The target was a histidine kinase from Lysobacter, possibly a single domain of the full protein. The site lay on a largely helical surface, where methionines and small side chains were flanked by polar and charged residues.

The target sequence was: MSVPLDDATERQWRHGLRNELNVITMAVSTALAMLDHGAEPERIREHLKRAEAGCKRCRTMVMDPRDAAEHP

The starting binder, an antibody Fv, was: VH: EVQLVQSGAEVKKPGESLKISCKGSGYNDGYGFLGWVRQMPGKGLEWMGIIMIHKSISRYSPSFQGQVTISADKSISTAYLQWSSLKASDTAMYYCARDLDDHFDFGEFKYWGQGTLVTVSS VL: QSVLTQPPSVSGAPGQRVTISCTGSSSNIGDDDYVHWYQQLPGTAPKLLIYGNKNRPSGVPDRFSGSKSGTSASLAITGLQSEDEADYYCQSADIWTFLAVFGGGTKLTVL

A model of the two together, with the target as the first chain:
């Protein structure tokens, strides 16, 4: 049985998730800028892999909010 | 060319709020970052955090998370650093600086504001 | 947690070569971290000297050079001049987290 998050724990969880989404967006925005400026494909791929890893972390945080809030 | 002009020096008392500004000009829309850097009297540089102004997305050093708010108004190319309740330990020089996105190495602050001296004393 | 260690001071005579070290760990100067260097003359804002470990911005003399090896970085200044007397800071930047940290700074004295 899961226990509902209290207000403080929910705010911590939302904050952590927002931080991860911001990192993902920064990585994707950088990859898009590199593409527009003709950067080497390997460097672009690295940023996209970082964004993908961030997406996986977000999925984990959504599936286990209490653990995510306790380990920001 | 590229310029970052900061708001003027501030003399405040503990517990007061404060919002200082950094207005940018001379650069294109971009993917770069604007950052804030603290330098306490006689001390070194401290990286406080950054904001990607056109996306309103920010990141904070763990040491400053929850201590300050970094924000921006894209329509006037201005970033802000804000305290809800100042402490004497906030006495410092505060610089804004611009990370240009054209090198994609992240974190290099090529352009710097002139600094805003904040003095917090009883 | 993450600390970049620089010597508090270094000195050299005009014309000499000096180096300033920036020692970190795999968590702040690893393969995915960029190291940048700044010069701060007395009473002024910092100025970017080296970005992306070894690159010089336009206008920075080639007597300034940077390198990164293992978990350490180094700034070298050759042909030392009196105008080089300043504070020097390394900065590590993590492209994975979009976070950065400065070293403690090094005061360079020209004898």
């Amino acid at each position: 049985m899961s226990v509902p998050l209290d207000d403080a724990t929910e705010r911590q969880w939302r904050h952590g998730l927002r931080n991860e989404l911001n990192v993902i967006t920064m990585a994707v925005s950088t990859a898009l800028a590199m593409l527009d400026h003709g950067a080497e494909p390997e460097r672009i791929r690295e940023h996209l892999k970082r964004a993908e890893a961030g997406c996986k972390r977000c999925r984990t945080m959504v599936m286990d909010p209490r653990d995510a809030a306790e380990h920001p | 060319e590229v310029q970052l002009v900061q708001s003027g020096a501030e003399v405040k008392k503990p517990g007061e709020s404060l919002k200082i500004s950094c207005k940018g000009s001379g650069y294109n829309d971009g993917y770069g970052f604007l950052g804030w850097v603290r330098q306490m009297p006689g001390k070194g540089l401290e990286w406080m955090g950054i904001i990607m102004i056109h996306k309103s997305i920010s990141r904070y050093s763990p040491s400053f998370q929850g201590q300050v708010t970094i924000s921006a108004d894209k329509s006037i190319s201005t970033a802000y650093l804000q305290w809800s309740s100042l402490k004497a330990s906030d006495t410092a020089m505060y610089y804004c600086a611009r990370d240009l996105d054209d090198h994609f190495d992240f974190g290099e602050f090529k352009y710097w504001g002139q600094g805003t001296l904040v003095t917090v004393s009883s | 947690q993450s600390v970049l260690t620089q010597p508090p001071s270094v000195s050299g005579a005009p014309g000499q070569r000096v180096t300033i070290s920036c020692t970190g760990s795999s968590s702040n100067i690893g393969d995915d971290d960029y190291v940048h260097w700044y010069q701060q003359l007395p009473g002024t804002a910092p100025k970017l000297l080296i970005y992306g470990n070894k690159n010089r911005p336009s206008g920075v003399p080639d007597r300034f050079s940077g390198s990164k090896s293992g978990t350490s970085a180094s700034l070298a200044i050759t042909g030392l001049q009196s105008e080089d007397e300043a504070d020097y800071y390394c900065q590590s930047a993590d492209i994975w987290t979009f976070l950065a940290v400065f070293g403690g700074g090094t005061k360079l004295t020209v004898l």

Binder residues are prefixed HC or LC for the heavy or light chain and are numbered sequentially along each chain; unprefixed residues belong to the target. All structures and binding outcomes described here were computed, and none was measured. Each candidate was made from, and compared with, the best design so far, termed the template.

In the starting complex, HC Phe33, HC Met52, HC Ile57, HC Arg59 and LC Phe98 gathered around Met26. HC Tyr31 and HC Phe104 lay against Ala33, while the light chain met Arg50.

In the LC Ile95Gln candidate, the predicted hold on the target was stronger. The isoleucine in CDR-L3 had rested against His47 and Arg50, whereas the glutamine formed a backbone hydrogen bond with Arg50. Elsewhere, HC Ile50 reached Met26 and LC Trp96 reached Lys49, although HC Phe104 lost its bond to Arg43. A polar residue may have suited this charged edge better. The candidate became the template.

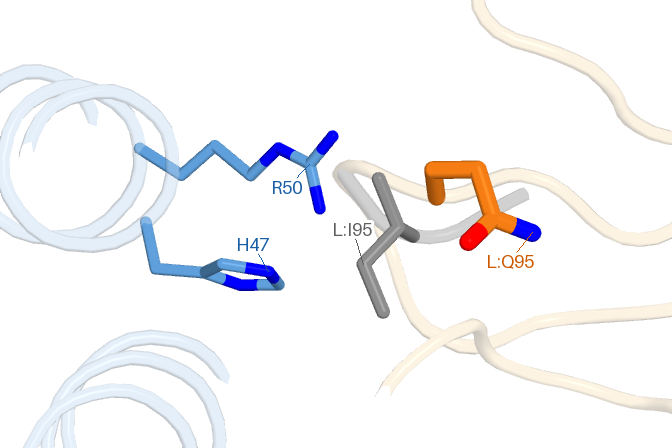
LC Ile95Gln beside His47 and Arg50, with the old side chain in gray, the new one in orange and target residues in blue. Only one of the repeated predictions is pictured each time, with dashes for its possible hydrogen bonds; the text follows the consensus of the predictions, so the two can differ.

HC Lys55Tyr counted as a heavy loss for predicted binding. The lysine in CDR-H2 had only grazed Ser29, yet the tyrosine candidate could not be placed reliably on the target. So slight a contact did not explain the result.

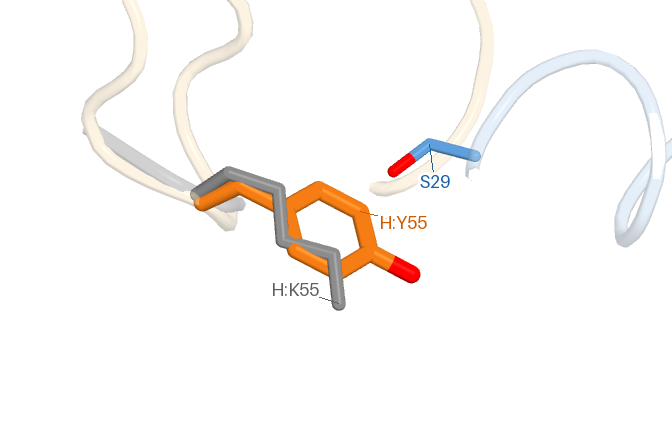
HC Lys55Tyr near Ser29, with the candidate laid onto the template's pose.

When HC Ile57Asn was introduced, the template remained by far the better predicted binder. The isoleucine had lain across Asn22, Thr25 and Met26, and without it no dependable binding mode emerged. Asparagine is similar in size but polar, and was probably a poor cover for Met26.

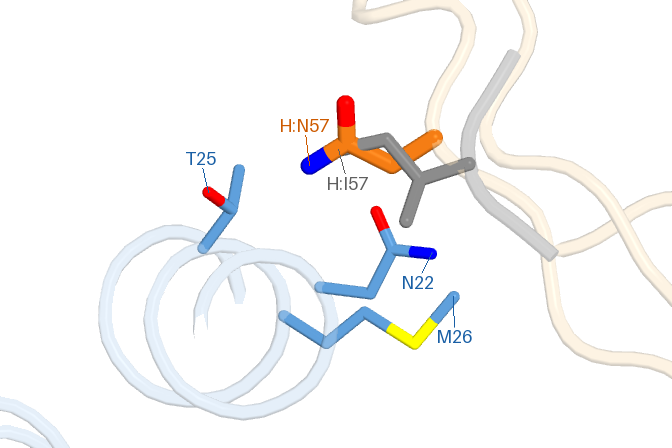
HC Ile57Asn with Asn22, Thr25 and Met26.

With HC Phe33Arg applied, modelled binding was reduced. This CDR-H1 position exchanged packing against Met26 for a hydrogen bond to Thr30, and HC Tyr31 gained one to Asp36. The polar gains apparently did not repay the loss of an aromatic ring against the methionine.

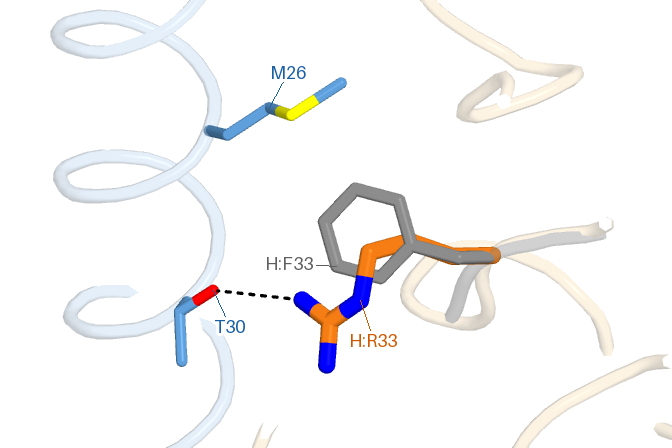
HC Phe33Arg with Met26 and Thr30.

Predicted binding under HC His54Tyr and LC Phe98Tyr was improved. HC His54 had made no lasting contact, but the tyrosine reached from CDR-H2 to Ala33 and His37. LC Tyr98 retained the phenylalanine's contacts with Val23, Met26 and Ala27, extended to His47 and Arg50, and hydrogen-bonded to His47. The pose also shifted, bringing HC Tyr31 to Met34, Ala39 and Arg43 and taking HC Gln65 away from His15. Tyrosine, with a ring and a hydroxyl, plausibly suited the border between nonpolar and polar surface, though neither mutation could be credited alone. Both were carried forward.

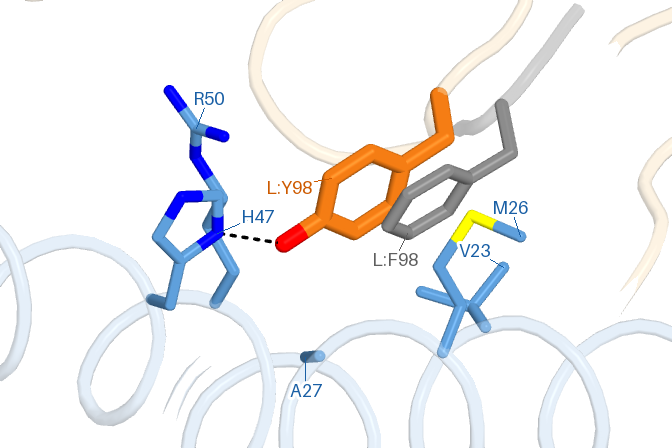
LC Phe98Tyr with Val23, Met26, Ala27, His47 and Arg50.

For HC Asp101Lys with HC Phe104Asp, the model returned essentially unaltered binding. In CDR-H3, HC Asp101 had touched Met34, hydrogen-bonded to His47 and formed a salt bridge with Arg43; the lysine merely brushed Arg43. HC Asp104 gave up the phenylalanine's contacts with Glu42 and Glu46 but made its own salt bridge to Arg43. The acidic partner of Arg43 had thus moved along the loop, which may explain the even result. The template was kept.

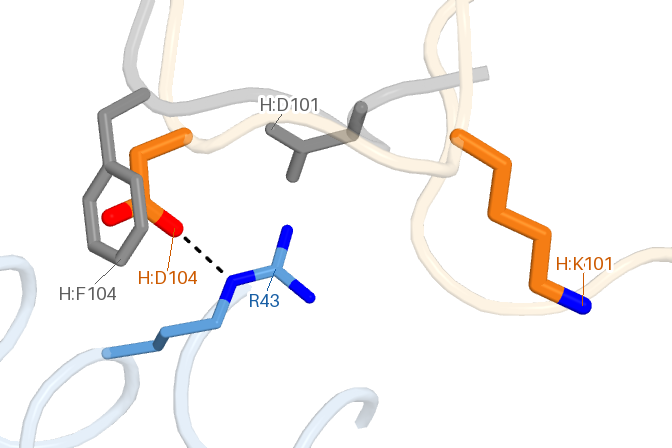
HC Asp101Lys and HC Phe104Asp near Arg43, with the template laid onto the new pose.

In the candidate bearing HC Met52Leu and HC Asp101Lys, the computed hold on the target was weaker. The leucine in CDR-H2 kept Ser29 and added Thr30, but the lysine found no steady partner, and HC Tyr31 lost its hydrogen bond to Arg43. This time no new acid replaced the salt bridge, a likely reason for the decline, although the two mutations were not separated.

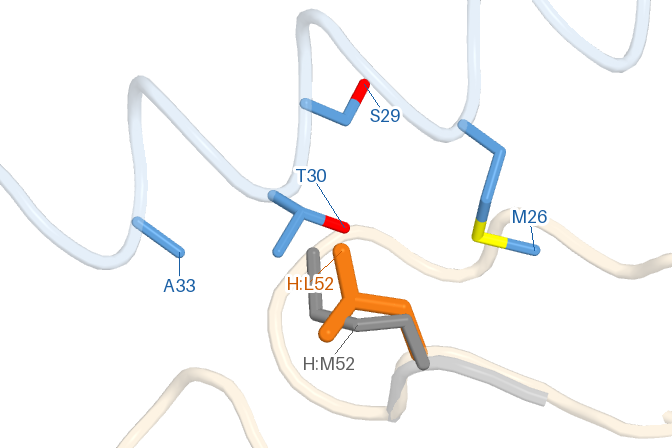
HC Met52Leu with Met26, Ser29, Thr30 and Ala33.

HC Arg59Thr, HC Asp101Leu, HC Phe104Gly and LC Trp96Ser together amounted to a large predicted loss. HC Thr59 touched Met26 but lacked the arginine's hydrogen bonds to Asn19 and Asn22. HC Leu101 traded the Arg43 salt bridge for contact with Thr30, and HC Gly104 offered only a backbone bond to His47. LC Ser96 skimmed Val23 and Arg57, where tryptophan had covered Lys49, Arg50 and Ala53. Removing polar anchors and bulky side chains at once probably cost more than the new contacts returned.

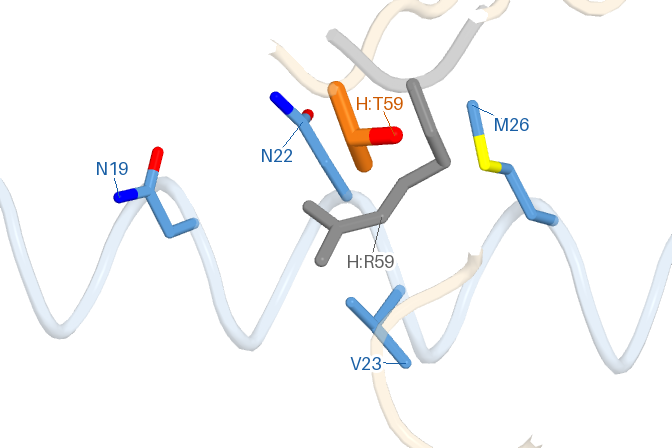
HC Arg59Thr with Asn19, Asn22, Val23 and Met26.

When HC Tyr31Lys and HC Ile50Trp were introduced, the template was predicted to bind much better than the candidate, which had no credible pose. HC Tyr31 had spanned Ala33, Met34, His37 and Ala39 and bonded to Arg43, while HC Ile50 had sat against Met26. Lysine may have been unable to replace the flat ring, or tryptophan may have crowded the methionine.

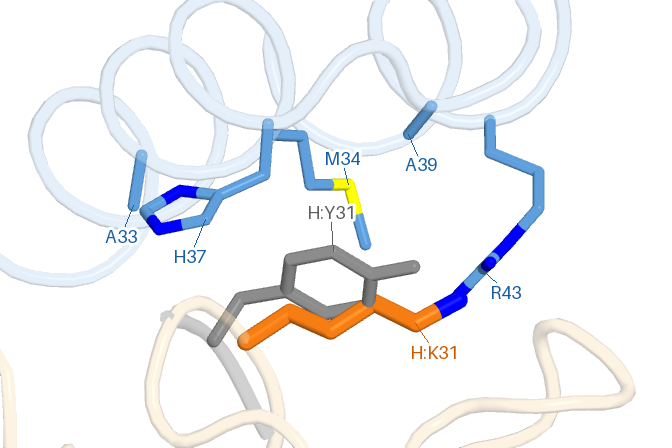
HC Tyr31Lys with Ala33, Met34, His37, Ala39 and Arg43, the candidate laid onto the template's pose.

With HC Met52Leu, HC Asp101Lys, HC Phe104Asp and LC Trp96Gln applied, predicted binding was enhanced. HC Leu52 covered Ser29, Thr30 and Ala33, where methionine had met only Ser29. The other new residues made less contact than their predecessors: HC Lys101 kept a backbone bond to Arg43, HC Asp104 scarcely reached it, and LC Gln96 grazed Val23 and Arg50. However, the unmutated HC Asp105 now formed a salt bridge with Arg43, and HC Tyr54 gained a hydrogen bond to Asp36.

The heavy-chain mutations had brought no gain in their earlier pairings, so the benefit may have come from their combination, from LC Trp96Gln, or from both. All four entered the template.

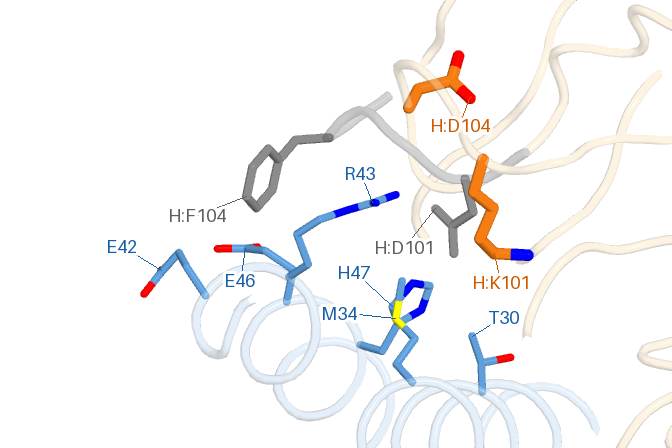
HC Asp101Lys and HC Phe104Asp with Thr30, Met34, Glu42, Arg43, Glu46 and His47.

Modelled binding under HC Leu52His, HC Ser58Met, LC Gln95Glu and LC Gln96Trp was severely impaired. In the template, HC Leu52 had covered Ser29, Thr30 and Ala33, and HC Ser58 and LC Gln95 had made backbone bonds to Asn22 and Arg50, respectively. The candidate's position on the target was uncertain, so the cause could not be traced, though a polar ring in place of the leucine was one possibility.

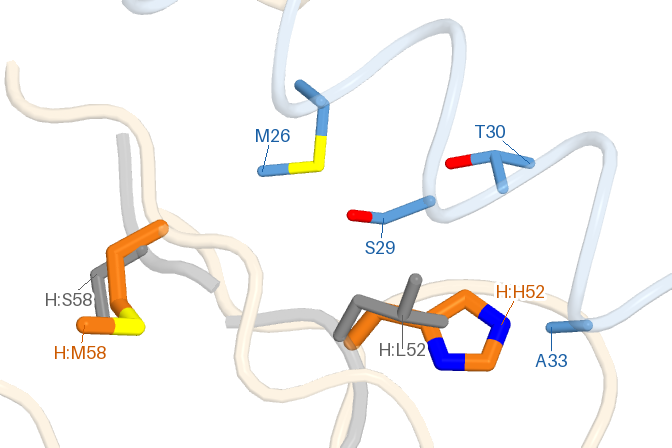
HC Leu52His and HC Ser58Met with Met26, Ser29, Thr30 and Ala33, the candidate laid onto the template's pose.

For HC Tyr31Pro with LC Tyr98Phe, the model returned far poorer binding and no trustworthy complex. Proline removed the ring that had lain over Ala33, Met34, His37 and Ala39, and may have distorted CDR-H1. Phenylalanine lacked the hydroxyl needed to bond with His47. Either change could have contributed.

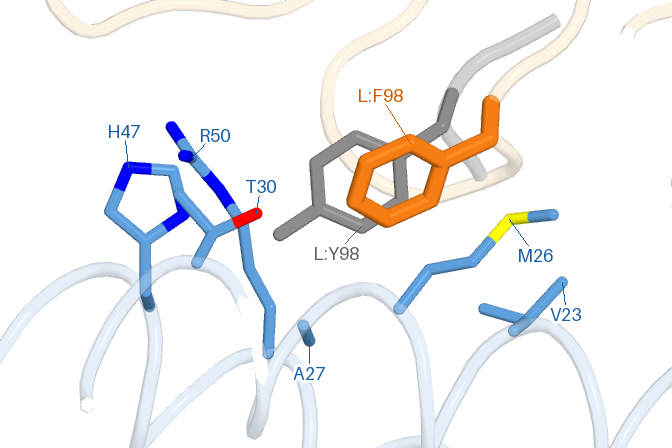
LC Tyr98Phe with Val23, Met26, Ala27, Thr30, His47 and Arg50.

In the candidate combining HC Gly30Thr, HC Lys55Arg, HC Ile57Val and LC Tyr98Phe, the predicted hold was much weaker. HC Gly30 had lain just within reach of Ala33 and His37, HC Lys55 against Ser29, and HC Ile57 against Thr25 and Met26. No reliable structure was available for comparison, but a shorter side chain at Met26 and the missing hydroxyl at His47 were plausible costs of this mostly conservative set.

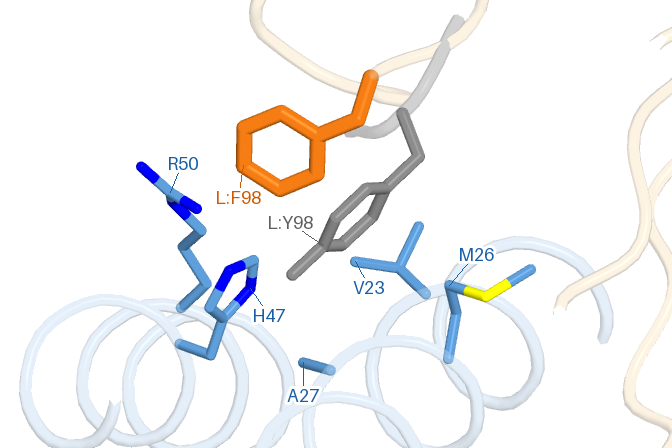
LC Tyr98Phe with Val23, Met26, Ala27, His47 and Arg50, the candidate laid onto the template's pose.

HC Tyr31Phe, HC Ile57Leu, HC Arg59Thr and HC Lys101Met counted as a major setback for computed binding. HC Phe31 and HC Leu57 kept their predecessors' packing, and HC Met101 kept the backbone bond to Arg43. HC Thr59, however, again forfeited the hydrogen bonds to Asn19 and Asn22, and HC Ser58 also released Asn22. HC Leu52 moved from Thr30 to Met26, and the Arg43 salt bridge passed from HC Asp105 to HC Asp104. The losses at the asparagines offered the likeliest explanation, though HC Arg59Thr was never tested alone.

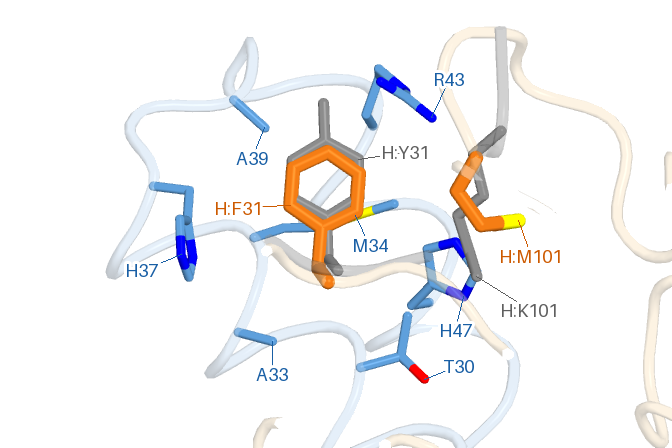
HC Tyr31Phe and HC Lys101Met with Thr30, Ala33, Met34, His37, Ala39, Arg43 and His47.

When LC Asp94Asn and LC Gln96Ser were introduced, the template remained the better predicted binder. Neither residue at LC position 94 engaged the target steadily, and both at LC position 96 touched it only lightly. Elsewhere, HC Asp105 lost its salt bridge to Arg43 and its packing against His47 and Arg50, while HC Tyr31 regained a bond to Arg43. These CDR-L3 mutations may therefore have acted indirectly, through the placement of CDR-H3.

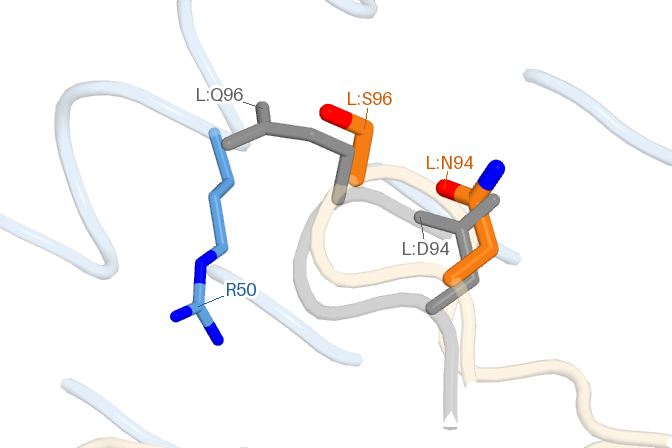
LC Gln96Ser and LC Asp94Asn near Arg50.

The best design overall thus carried HC Met52Leu, HC His54Tyr, HC Asp101Lys, HC Phe104Asp, LC Ile95Gln, LC Trp96Gln and LC Phe98Tyr. It was predicted to bind far better than the starting Fv, and its interface was modelled with confidence.

Its sequence was: VH: EVQLVQSGAEVKKPGESLKISCKGSGYNDGYGFLGWVRQMPGKGLEWMGIILIYKSISRYSPSFQGQVTISADKSISTAYLQWSSLKASDTAMYYCARDLKDHDDFGEFKYWGQGTLVTVSS VL: QSVLTQPPSVSGAPGQRVTISCTGSSSNIGDDDYVHWYQQLPGTAPKLLIYGNKNRPSGVPDRFSGSKSGTSASLAITGLQSEDEADYYCQSADQQTYLAVFGGGTKLTVL

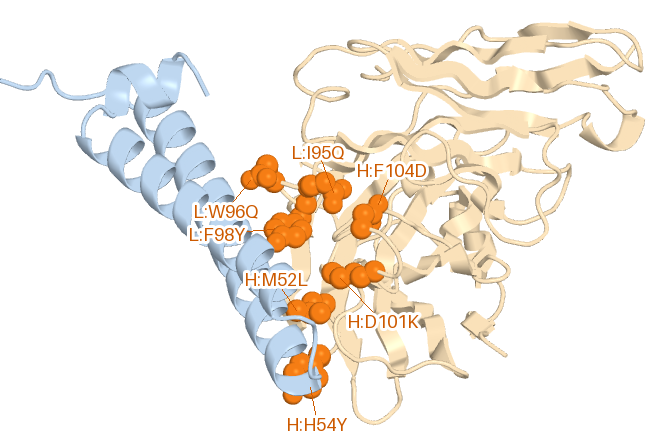
The whole final complex, with the target in pale blue, the binder in pale orange and side chains that differ from the start as orange spheres.

Taken together, the predictions favored nonpolar side chains around Met26, supplied by HC Phe33, HC Ile50, HC Ile57 and the ring of LC Tyr98, with HC Leu52 alongside. They favored tyrosines at the borders, with HC Tyr31 and HC Tyr54 over Ala33 and His37, and LC Tyr98 bonded to His47. At the polar margins, the preferred arrangement had HC Arg59 at Asn19 and Asn22, LC Gln95 at Arg50, and a CDR-H3 acid facing Arg43. In the best design that acid was HC Asp105, which also paired with Arg50.

The predictions disfavored polar or charged replacements for HC Phe33 and HC Ile57, and tyrosine at HC position 55. On the less certain evidence of combined mutations, they also argued against removing the ring at HC position 31 or the hydroxyl at LC position 98, shortening HC Arg59, and leaving Arg43 without an acidic partner.